The target is a DUF6879 family protein from an unclassified Streptomyces.

Target sequence: MAELVRSRRSSISRGVRMRRARIVSEPVSEYIKYEYDVTERHNVAAGEEVRWLPRRRAADLALPGADCWLIDQEIVIFNHIDGNGNWNPATGMEVRSDPATARMVDSAFESVGERAVPHTAYQPR

Starting minibinder sequence: RVVLLQAYPPGTDAINFDDDDDDDDDESEEERVERRRRRHSEKVLRHEQRQAAAILAAAAALLQ

Backbone model:
């Protein structure tokens, strides 16, 4: 755990950016309330750019079918939650390196970012 | 550069929010509510950090 936090901070100090967009359904779940509570202290303090978008304002966007990471505009990792709501890293991580998938994820992220609000301007409802 | 798009509800069975009471009889209601909020927030943080650790480890292996 601490090694990965240290790694992210090291990448940021070398000019690497981490950007996060979270689309949420309002009224938000307990999970999201608690995630909002820690975001300033942990994600923003570590140098992440964090934006929020109510899902009602994303209904006409073409989005990937799963939560995803895009690393260096090249590697995509999809996170798959199983039908019981669990994430198992052995089966819930799909790695893609094809350029079309990377471009699709990048385009979706930018579309969300155009509508999303910065963390400091978002109030969960 | 890392971009994370979290477009869908997180898994609901990964965290138990019902386990926060204990035998501390000296707490006021306000103190108990704040301790519960803090405990639950830490559970969420640890869950997300565990996911991030697995993802970053997989990415590092591919970039070697």
């Amino acid at each position: 755990m601490a090694e990965l936090v240290r790694s992210r901070r090291s990448s940021i100090s070398r000019g690497v950016r981490m950007r996060r967009a979270r689309i949420v359904s309002e009224p938000v779940s307990e999970y999201i309330k608690y995630e909002y509570d820690v975001t300033e202290r942990h994600n923003v303090a570590a140098g992440e750019e964090v934006r929020w978008l109510p899902r009602r304002r994303a209904a006409d966007l073409a989005l990937p079918g799963a939560d995803c990471w895009l690393i260096d505009q090249e590697i995509v990792i999809f996170n798959h939650i199983d039908g019981n709501g669990n994430w198992n890293p052995a089966t819930g991580m799909e790695v893609r390196s094809d350029p079309a998938t990377a471009r699709m994820v990048d385009s979706a992220f930018e579309s969300v970012g155009e509508r999303a609000v910065p963390h400091t301007a978002y109030q969960p409802r | 550069r890392v971009v994370l798009l979290q477009a869908y509800p997180p898994g609901t069975d990964a965290i138990n929010f019902d386990d926060d009471d204990d035998d501390d009889d000296d707490e006021s209601e306000e103190e108990r509510v704040e301790r519960r909020r803090r405990r639950h927030s830490e559970k969420v943080l640890r869950h997300e950090q565990r996911q991030a650790a697995a993802i970053l480890a997989a990415a590092a292996a591919l970039l070697q």

All structures here are computer-generated, and every effect on binding is predicted from them rather than measured.

Round 1. What do I15R, in a binder loop, and A53S, in its helix, do to the starting design?

Prediction: Together they are expected to hurt. Arg15 keeps isoleucine's contact with target Tyr31 and hydrogen-bonds to the target's Gly85 backbone, while Ser53 has no lasting partner. However, binder His47 and Glu48 lose interactions with Tyr31, which may outweigh the gain. The starting design remains the parent sequence.

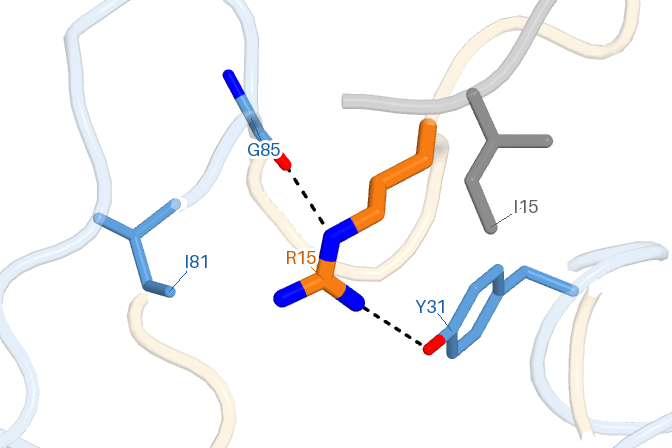
I15R with target Tyr31, Ile81 and Gly85, the old binder overlaid on the new pose (old side chain gray, new orange, target residues blue). Throughout, dashed lines are the polar contacts of just the one model drawn; the description keeps to bonds found in a majority of the models.

Round 2. How does the helix respond to R37I and L45M?

Prediction: Predicted affinity falls sharply. In the parent sequence, Arg37 forms a salt bridge with target Asp37 and lies against target Tyr34, while Leu45 meets target His42. The mutant cannot be placed reliably on the target, so losing the salt bridge is only a possible cause.

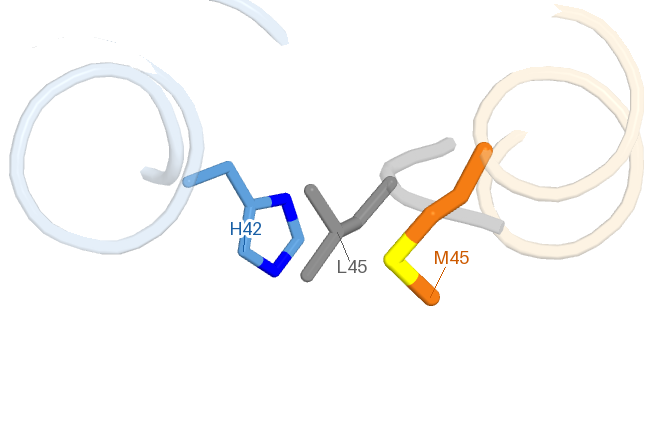
L45M beside target His42.

Round 3. What follows from V3S in the strand and H40N in the helix?

Prediction: Predicted binding is much stronger. Ser3 retains the backbone pairing with target Leu70 and the contact with Phe109, and adds a hydrogen bond to target Arg19. Asn40, like histidine, hydrogen-bonds to target Tyr34. Binder Val2 and Leu5 gain hydrophobic contacts, suggesting a better-seated strand, though neither mutation can be credited alone. Both are carried forward.

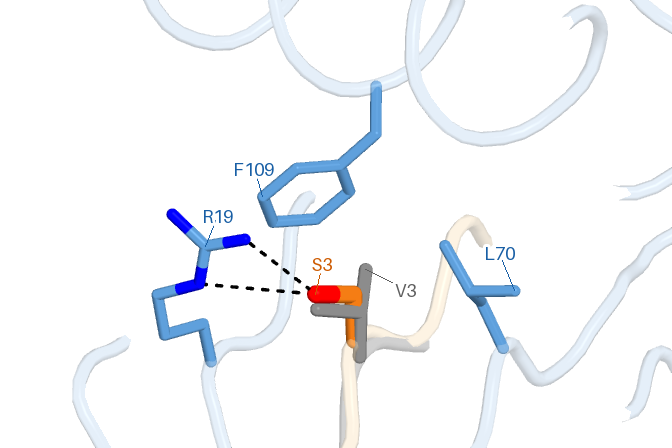
V3S with target Arg19, Leu70 and Phe109.

Round 4. How does S41I fare in the helix?

Prediction: It underperforms badly in silico. Ser41 only grazes target Tyr34, Asp37, Val38 and Arg41. Isoleucine presses against Tyr34 and Val38, but binder Arg36 loses its hydrogen bond to the former and Leu45 its contact with the latter. The branched side chain may crowd the helix out of position.

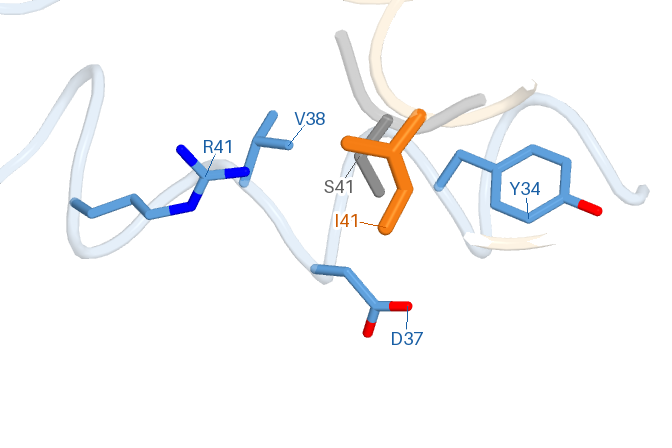
S41I among target Tyr34, Asp37, Val38 and Arg41.

Round 5. What happens when R38E and E48N alter the helix's charges?

Prediction: Predicted affinity is lower. Binder position 38 has no stable partner either way. Asn48 hydrogen-bonds to target Tyr31 and Glu35 and removes a negative charge near Glu35, but gives up glutamate's salt bridge to target Arg22. That bridge may be worth more than the repulsion relieved.

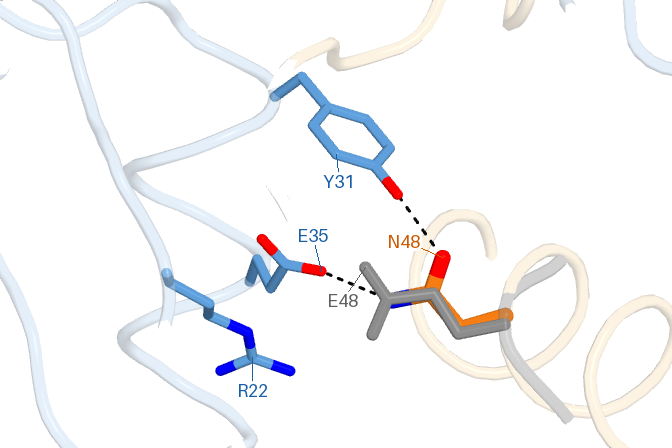
E48N with target Arg22, Tyr31 and Glu35.

Round 6. What is the effect of the loop mutations T12P and F17L?

Prediction: The pair makes predicted binding weaker. Binder residue 12 makes no persistent contact before or after. The Phe17 ring spans target Glu30, Tyr31 and Tyr34, whereas leucine reaches only Tyr34, so reduced coverage of this aromatic patch is a plausible cause.

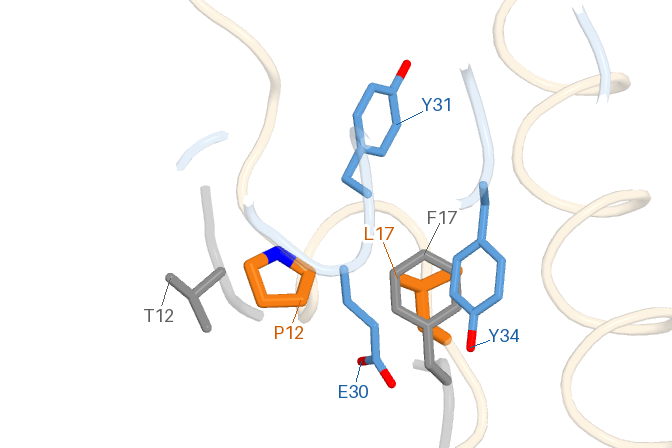
F17L and T12P, with target Glu30, Tyr31 and Tyr34.

Round 7. How do H47F and I55V, both in the helix, compare with the parent sequence?

Prediction: Predicted affinity rises. Phe47 keeps histidine's contact with target Tyr31 and also reaches Trp87. The smaller Val55 stays against target Trp69 and Ile77 but loses Met93. A nonpolar ring bridging two aromatics could explain the gain, although the mutations are not tested separately. Both join the parent sequence.

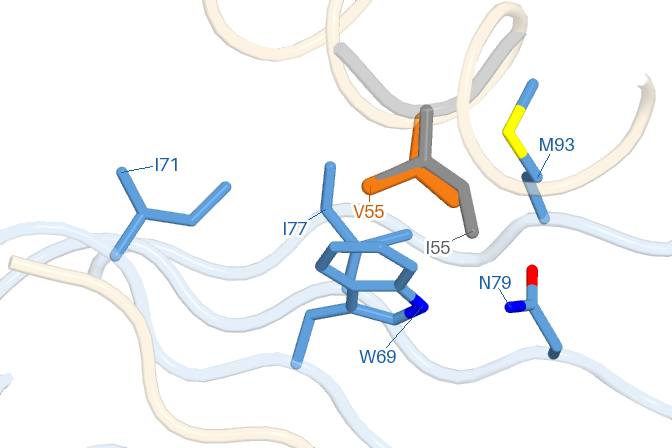
I55V with target Trp69, Ile71, Ile77, Asn79 and Met93.

Round 8. What comes of L4T in the strand and A7Q just beyond it?

Prediction: Predicted binding is about the same. Thr4 preserves the strand pairing, trading contact with target Met18 for hydrogen bonds to Trp69 and the Cys68 backbone. Gln7 adds hydrogen bonds to target Arg55 and the Pro64 backbone, but binder Tyr8 loses its own bond to Pro64. Gains and losses may cancel, and neither mutation is kept.

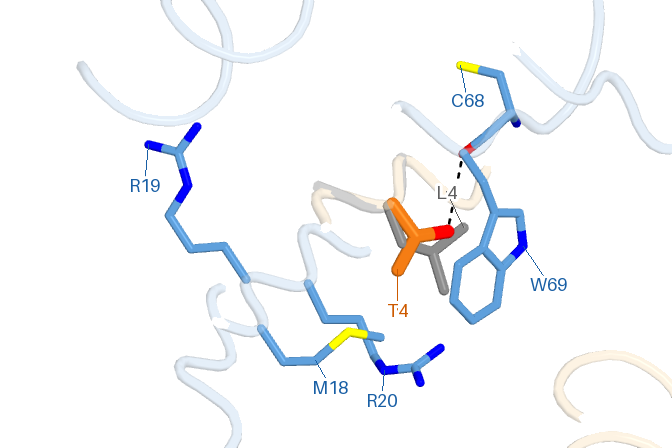
L4T with target Met18, Arg19, Arg20, Cys68 and Trp69.

Round 9. What if Y8K and P10D bring charges into the loop?

Prediction: These mutations are expected to hurt. Lys8 forms a salt bridge with target Asp67 but lacks tyrosine's contacts along Pro64, Gly65 and Ala66. Asp10 hydrogen-bonds to target Ser25, whereas proline rests on Tyr31. The new polar interactions apparently fail to repay the lost packing.

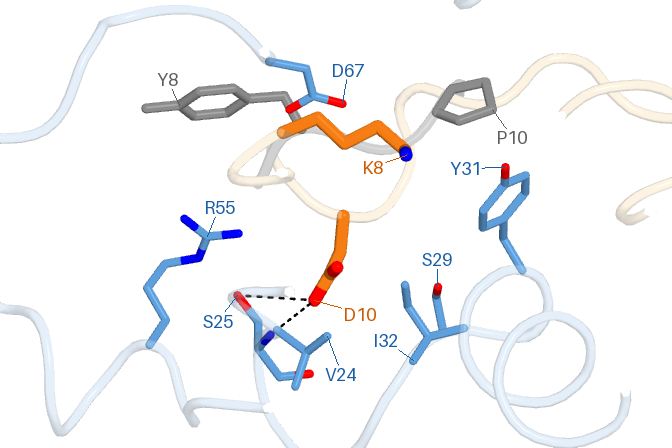
Y8K and P10D, with target residues including Ser25, Tyr31, Arg55 and Asp67.

Round 10. Where do the helix mutations F47E and A54L lead?

Prediction: Predicted affinity falls. Glu47 leaves target Tyr31 and only brushes Trp87, both of which phenylalanine contacts. Leu54 reaches target Trp87 and Pro89 in place of alanine's Met93, which may be too little to offset replacing a ring with a carboxylate between aromatics.

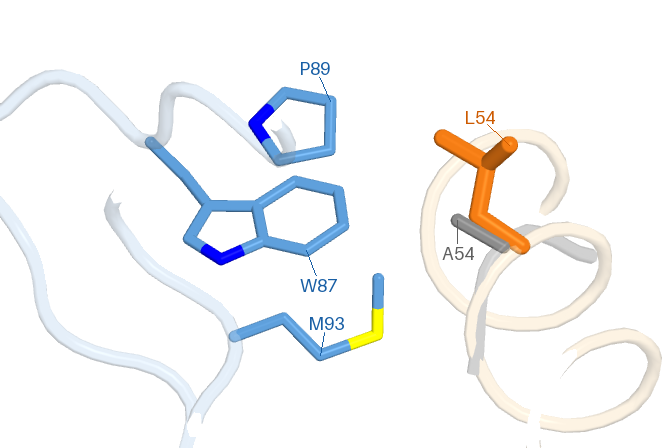
A54L with target Trp87, Pro89 and Met93.

Round 11. What results from Q6G in the strand and Q51N in the helix?

Prediction: The variant underperforms in silico. Gly6 keeps the backbone pairing but has no side chain to hydrogen-bond with target Arg20 and Arg22. The shorter Asn51 still touches target Trp87 but no longer Asn79. Either loss could matter, as could glycine's flexibility within a strand.

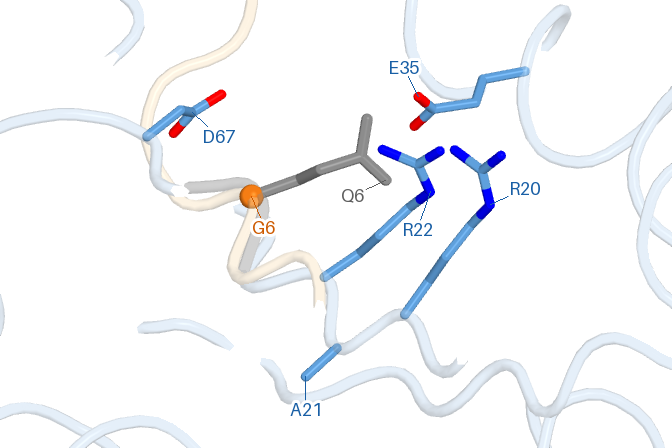
Q6G with target Arg20, Ala21, Arg22, Glu35 and Asp67.

Round 12. What does A7Q do by itself?

Prediction: Predicted affinity holds roughly steady. Gln7 again reaches target Leu63 and bonds to Arg55 and the Pro64 backbone, while binder Tyr8 loses its hold on target Pro64 and Gly65. The two loop neighbours seem to compete for one site. Ala7 stays.

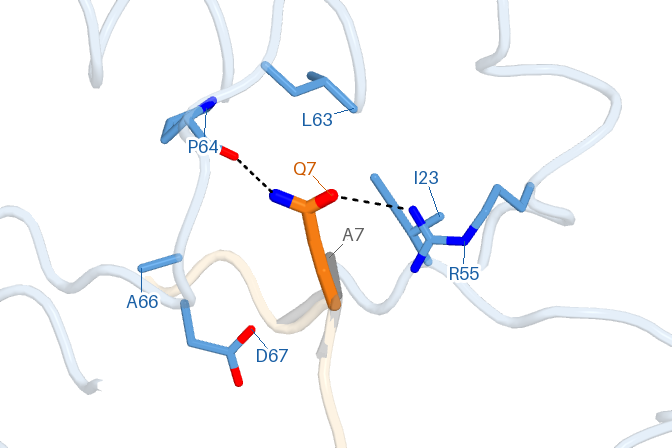
A7Q with target residues including Ile23, Arg55, Leu63 and Pro64.

Round 13. How does D13A in the loop affect the design?

Prediction: It is expected to make little difference. Aspartate only skims target Asn84, and alanine only skims Asn84 and Asn86, so this peripheral charge probably contributes little. The parent sequence is unchanged.

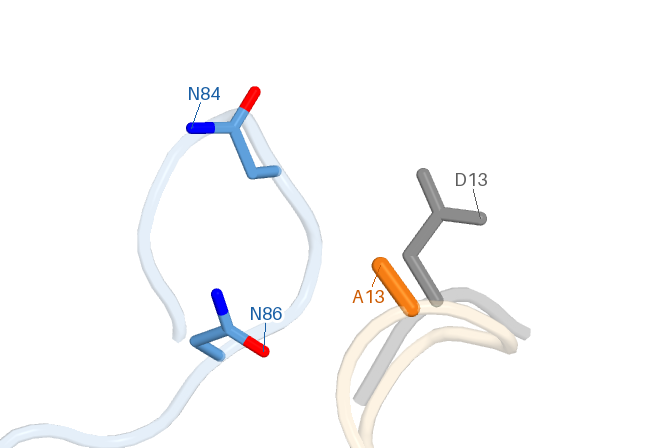
D13A near target Asn84 and Asn86.

Round 14. What does T12P do by itself?

Prediction: It outperforms the parent sequence in silico and is adopted. Neither threonine nor proline has a steady target partner, so direct contacts do not explain this. Proline may stiffen the loop, and nearby binder Tyr8 gains contact with target Pro64. The result points to F17L as the liability in round 6, though the parent sequence has since changed.

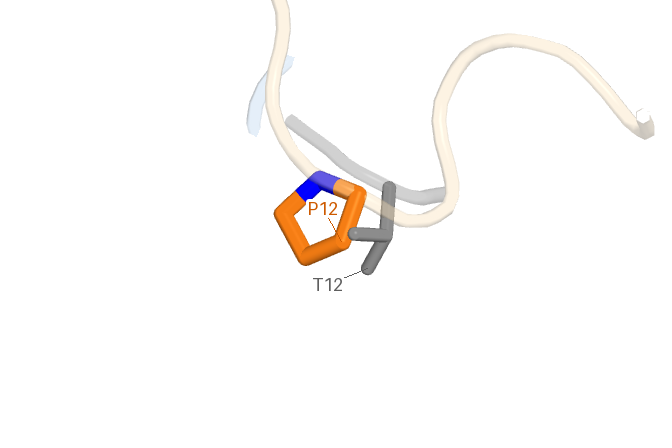
T12P, with no target residue close enough to draw.

Round 15. What is the effect of L4Y in the strand with F47G in the helix?

Prediction: Predicted binding is weaker. Tyr4 maintains the backbone pairing and exchanges target Met18 for Cys68. Gly47 loses the ring's contacts with target Tyr31 and Trp87 and may also loosen the helix. This echoes round 10, although Tyr4 could share the blame.

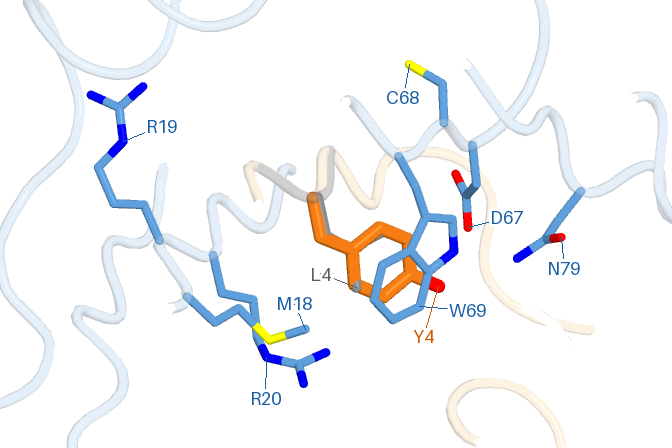
L4Y with target residues including Met18, Arg20, Cys68 and Trp69.

Round 16. How do G11L in the loop and Q51H in the helix fare?

Prediction: Predicted affinity is far lower. Their own contacts do not show why: Leu11 keeps the backbone bond to target Gly85, and His51 still meets target Asn79 and Trp87. Elsewhere, binder Leu5 loses target Ile23 and binder Phe47 loses Trp87. Perhaps the loop needs glycine's backbone freedom, or histidine displaces Phe47.

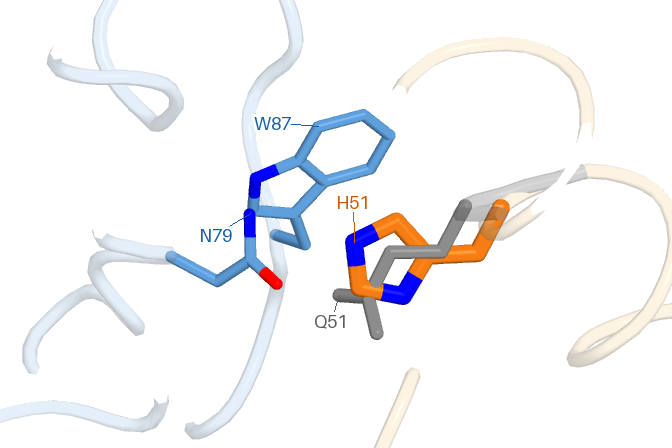
Q51H with target Asn79 and Trp87.

Round 17. What follows from L4I in the strand and A14Q in the loop?

Prediction: The variant roughly ties the parent sequence in silico. Ile4 retains the strand pairing and contacts with target Arg20 and Trp69, but loses Met18. Gln14 hydrogen-bonds with target Asn86 and Trp87, where alanine hardly engages, possibly balancing that loss. Neither mutation is adopted.

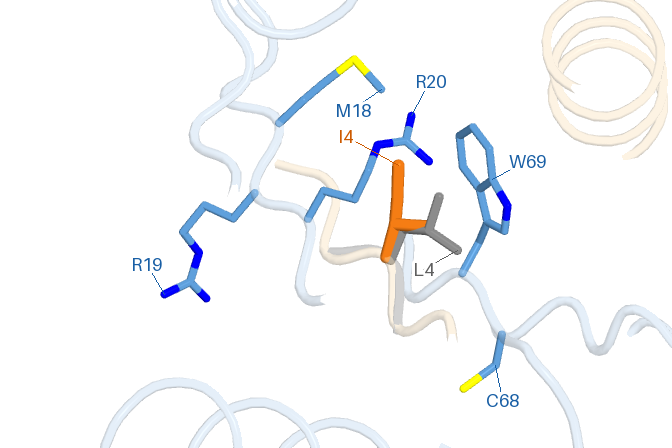
L4I with target Met18, Arg19, Arg20, Cys68 and Trp69.

Round 18. What does L56W do in the helix?

Prediction: Predicted binding is essentially unchanged. Tryptophan settles against target Trp69, which leucine only grazes. The extra contact may add little because binder Val2, Leu4, Ala52 and Val55 already surround that ring. Leu56 stays.

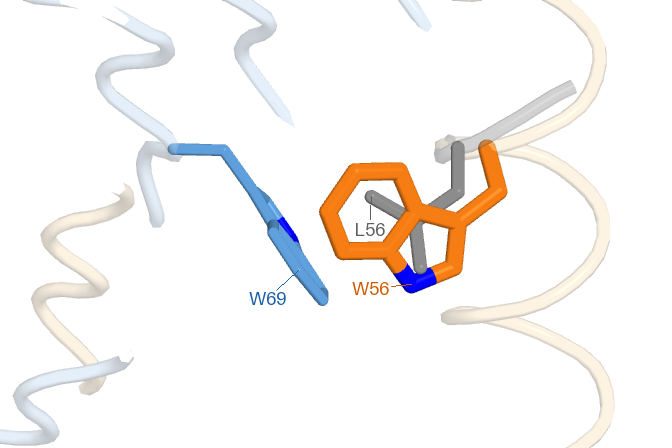
L56W beside target Trp69.

The best design comes from round 14 and carries V3S, T12P, H40N, H47F and I55V. Its predicted binding is much stronger than the starting design's, and its interface is modelled with confidence.

Final sequence: RVSLLQAYPPGPDAINFDDDDDDDDDESEEERVERRRRRNSEKVLRFEQRQAAAVLAAAAALLQ

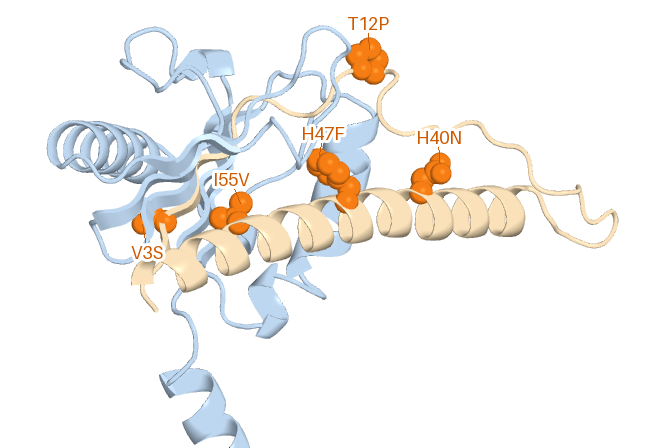
The final complex, with the target pale blue, the binder pale orange and side chains that differ from the start as orange spheres.

The predictions favor a binder whose strand, residues 2 to 6, pairs with the target's backbone on both sides, along Arg17 to Ile23 and Cys68 to Leu70. Its side chains are nonpolar at positions 2 and 5, with Ser3 and Gln6 hydrogen-bonding to the target's arginines. Position 4 appears to tolerate leucine, isoleucine or threonine. In the binder's loop, they favor proline at 12 and keeping Tyr8, Pro10, Gly11 and Phe17.

On the binder's helix, the favored set has Asn40 bonding to target Tyr34, a small residue at 41, Phe47 between target Tyr31 and Trp87, Gln51 beside Trp87, and an aliphatic residue at 55 against target Trp69. Binder Arg37 and Glu48 supply salt bridges to target Asp37 and Arg22. Most of these preferences are inferred from paired mutations. The predictions argue against bulk at 41, against G11L with Q51H, and against giving up aromatic packing or existing salt bridges, even in return for new contacts.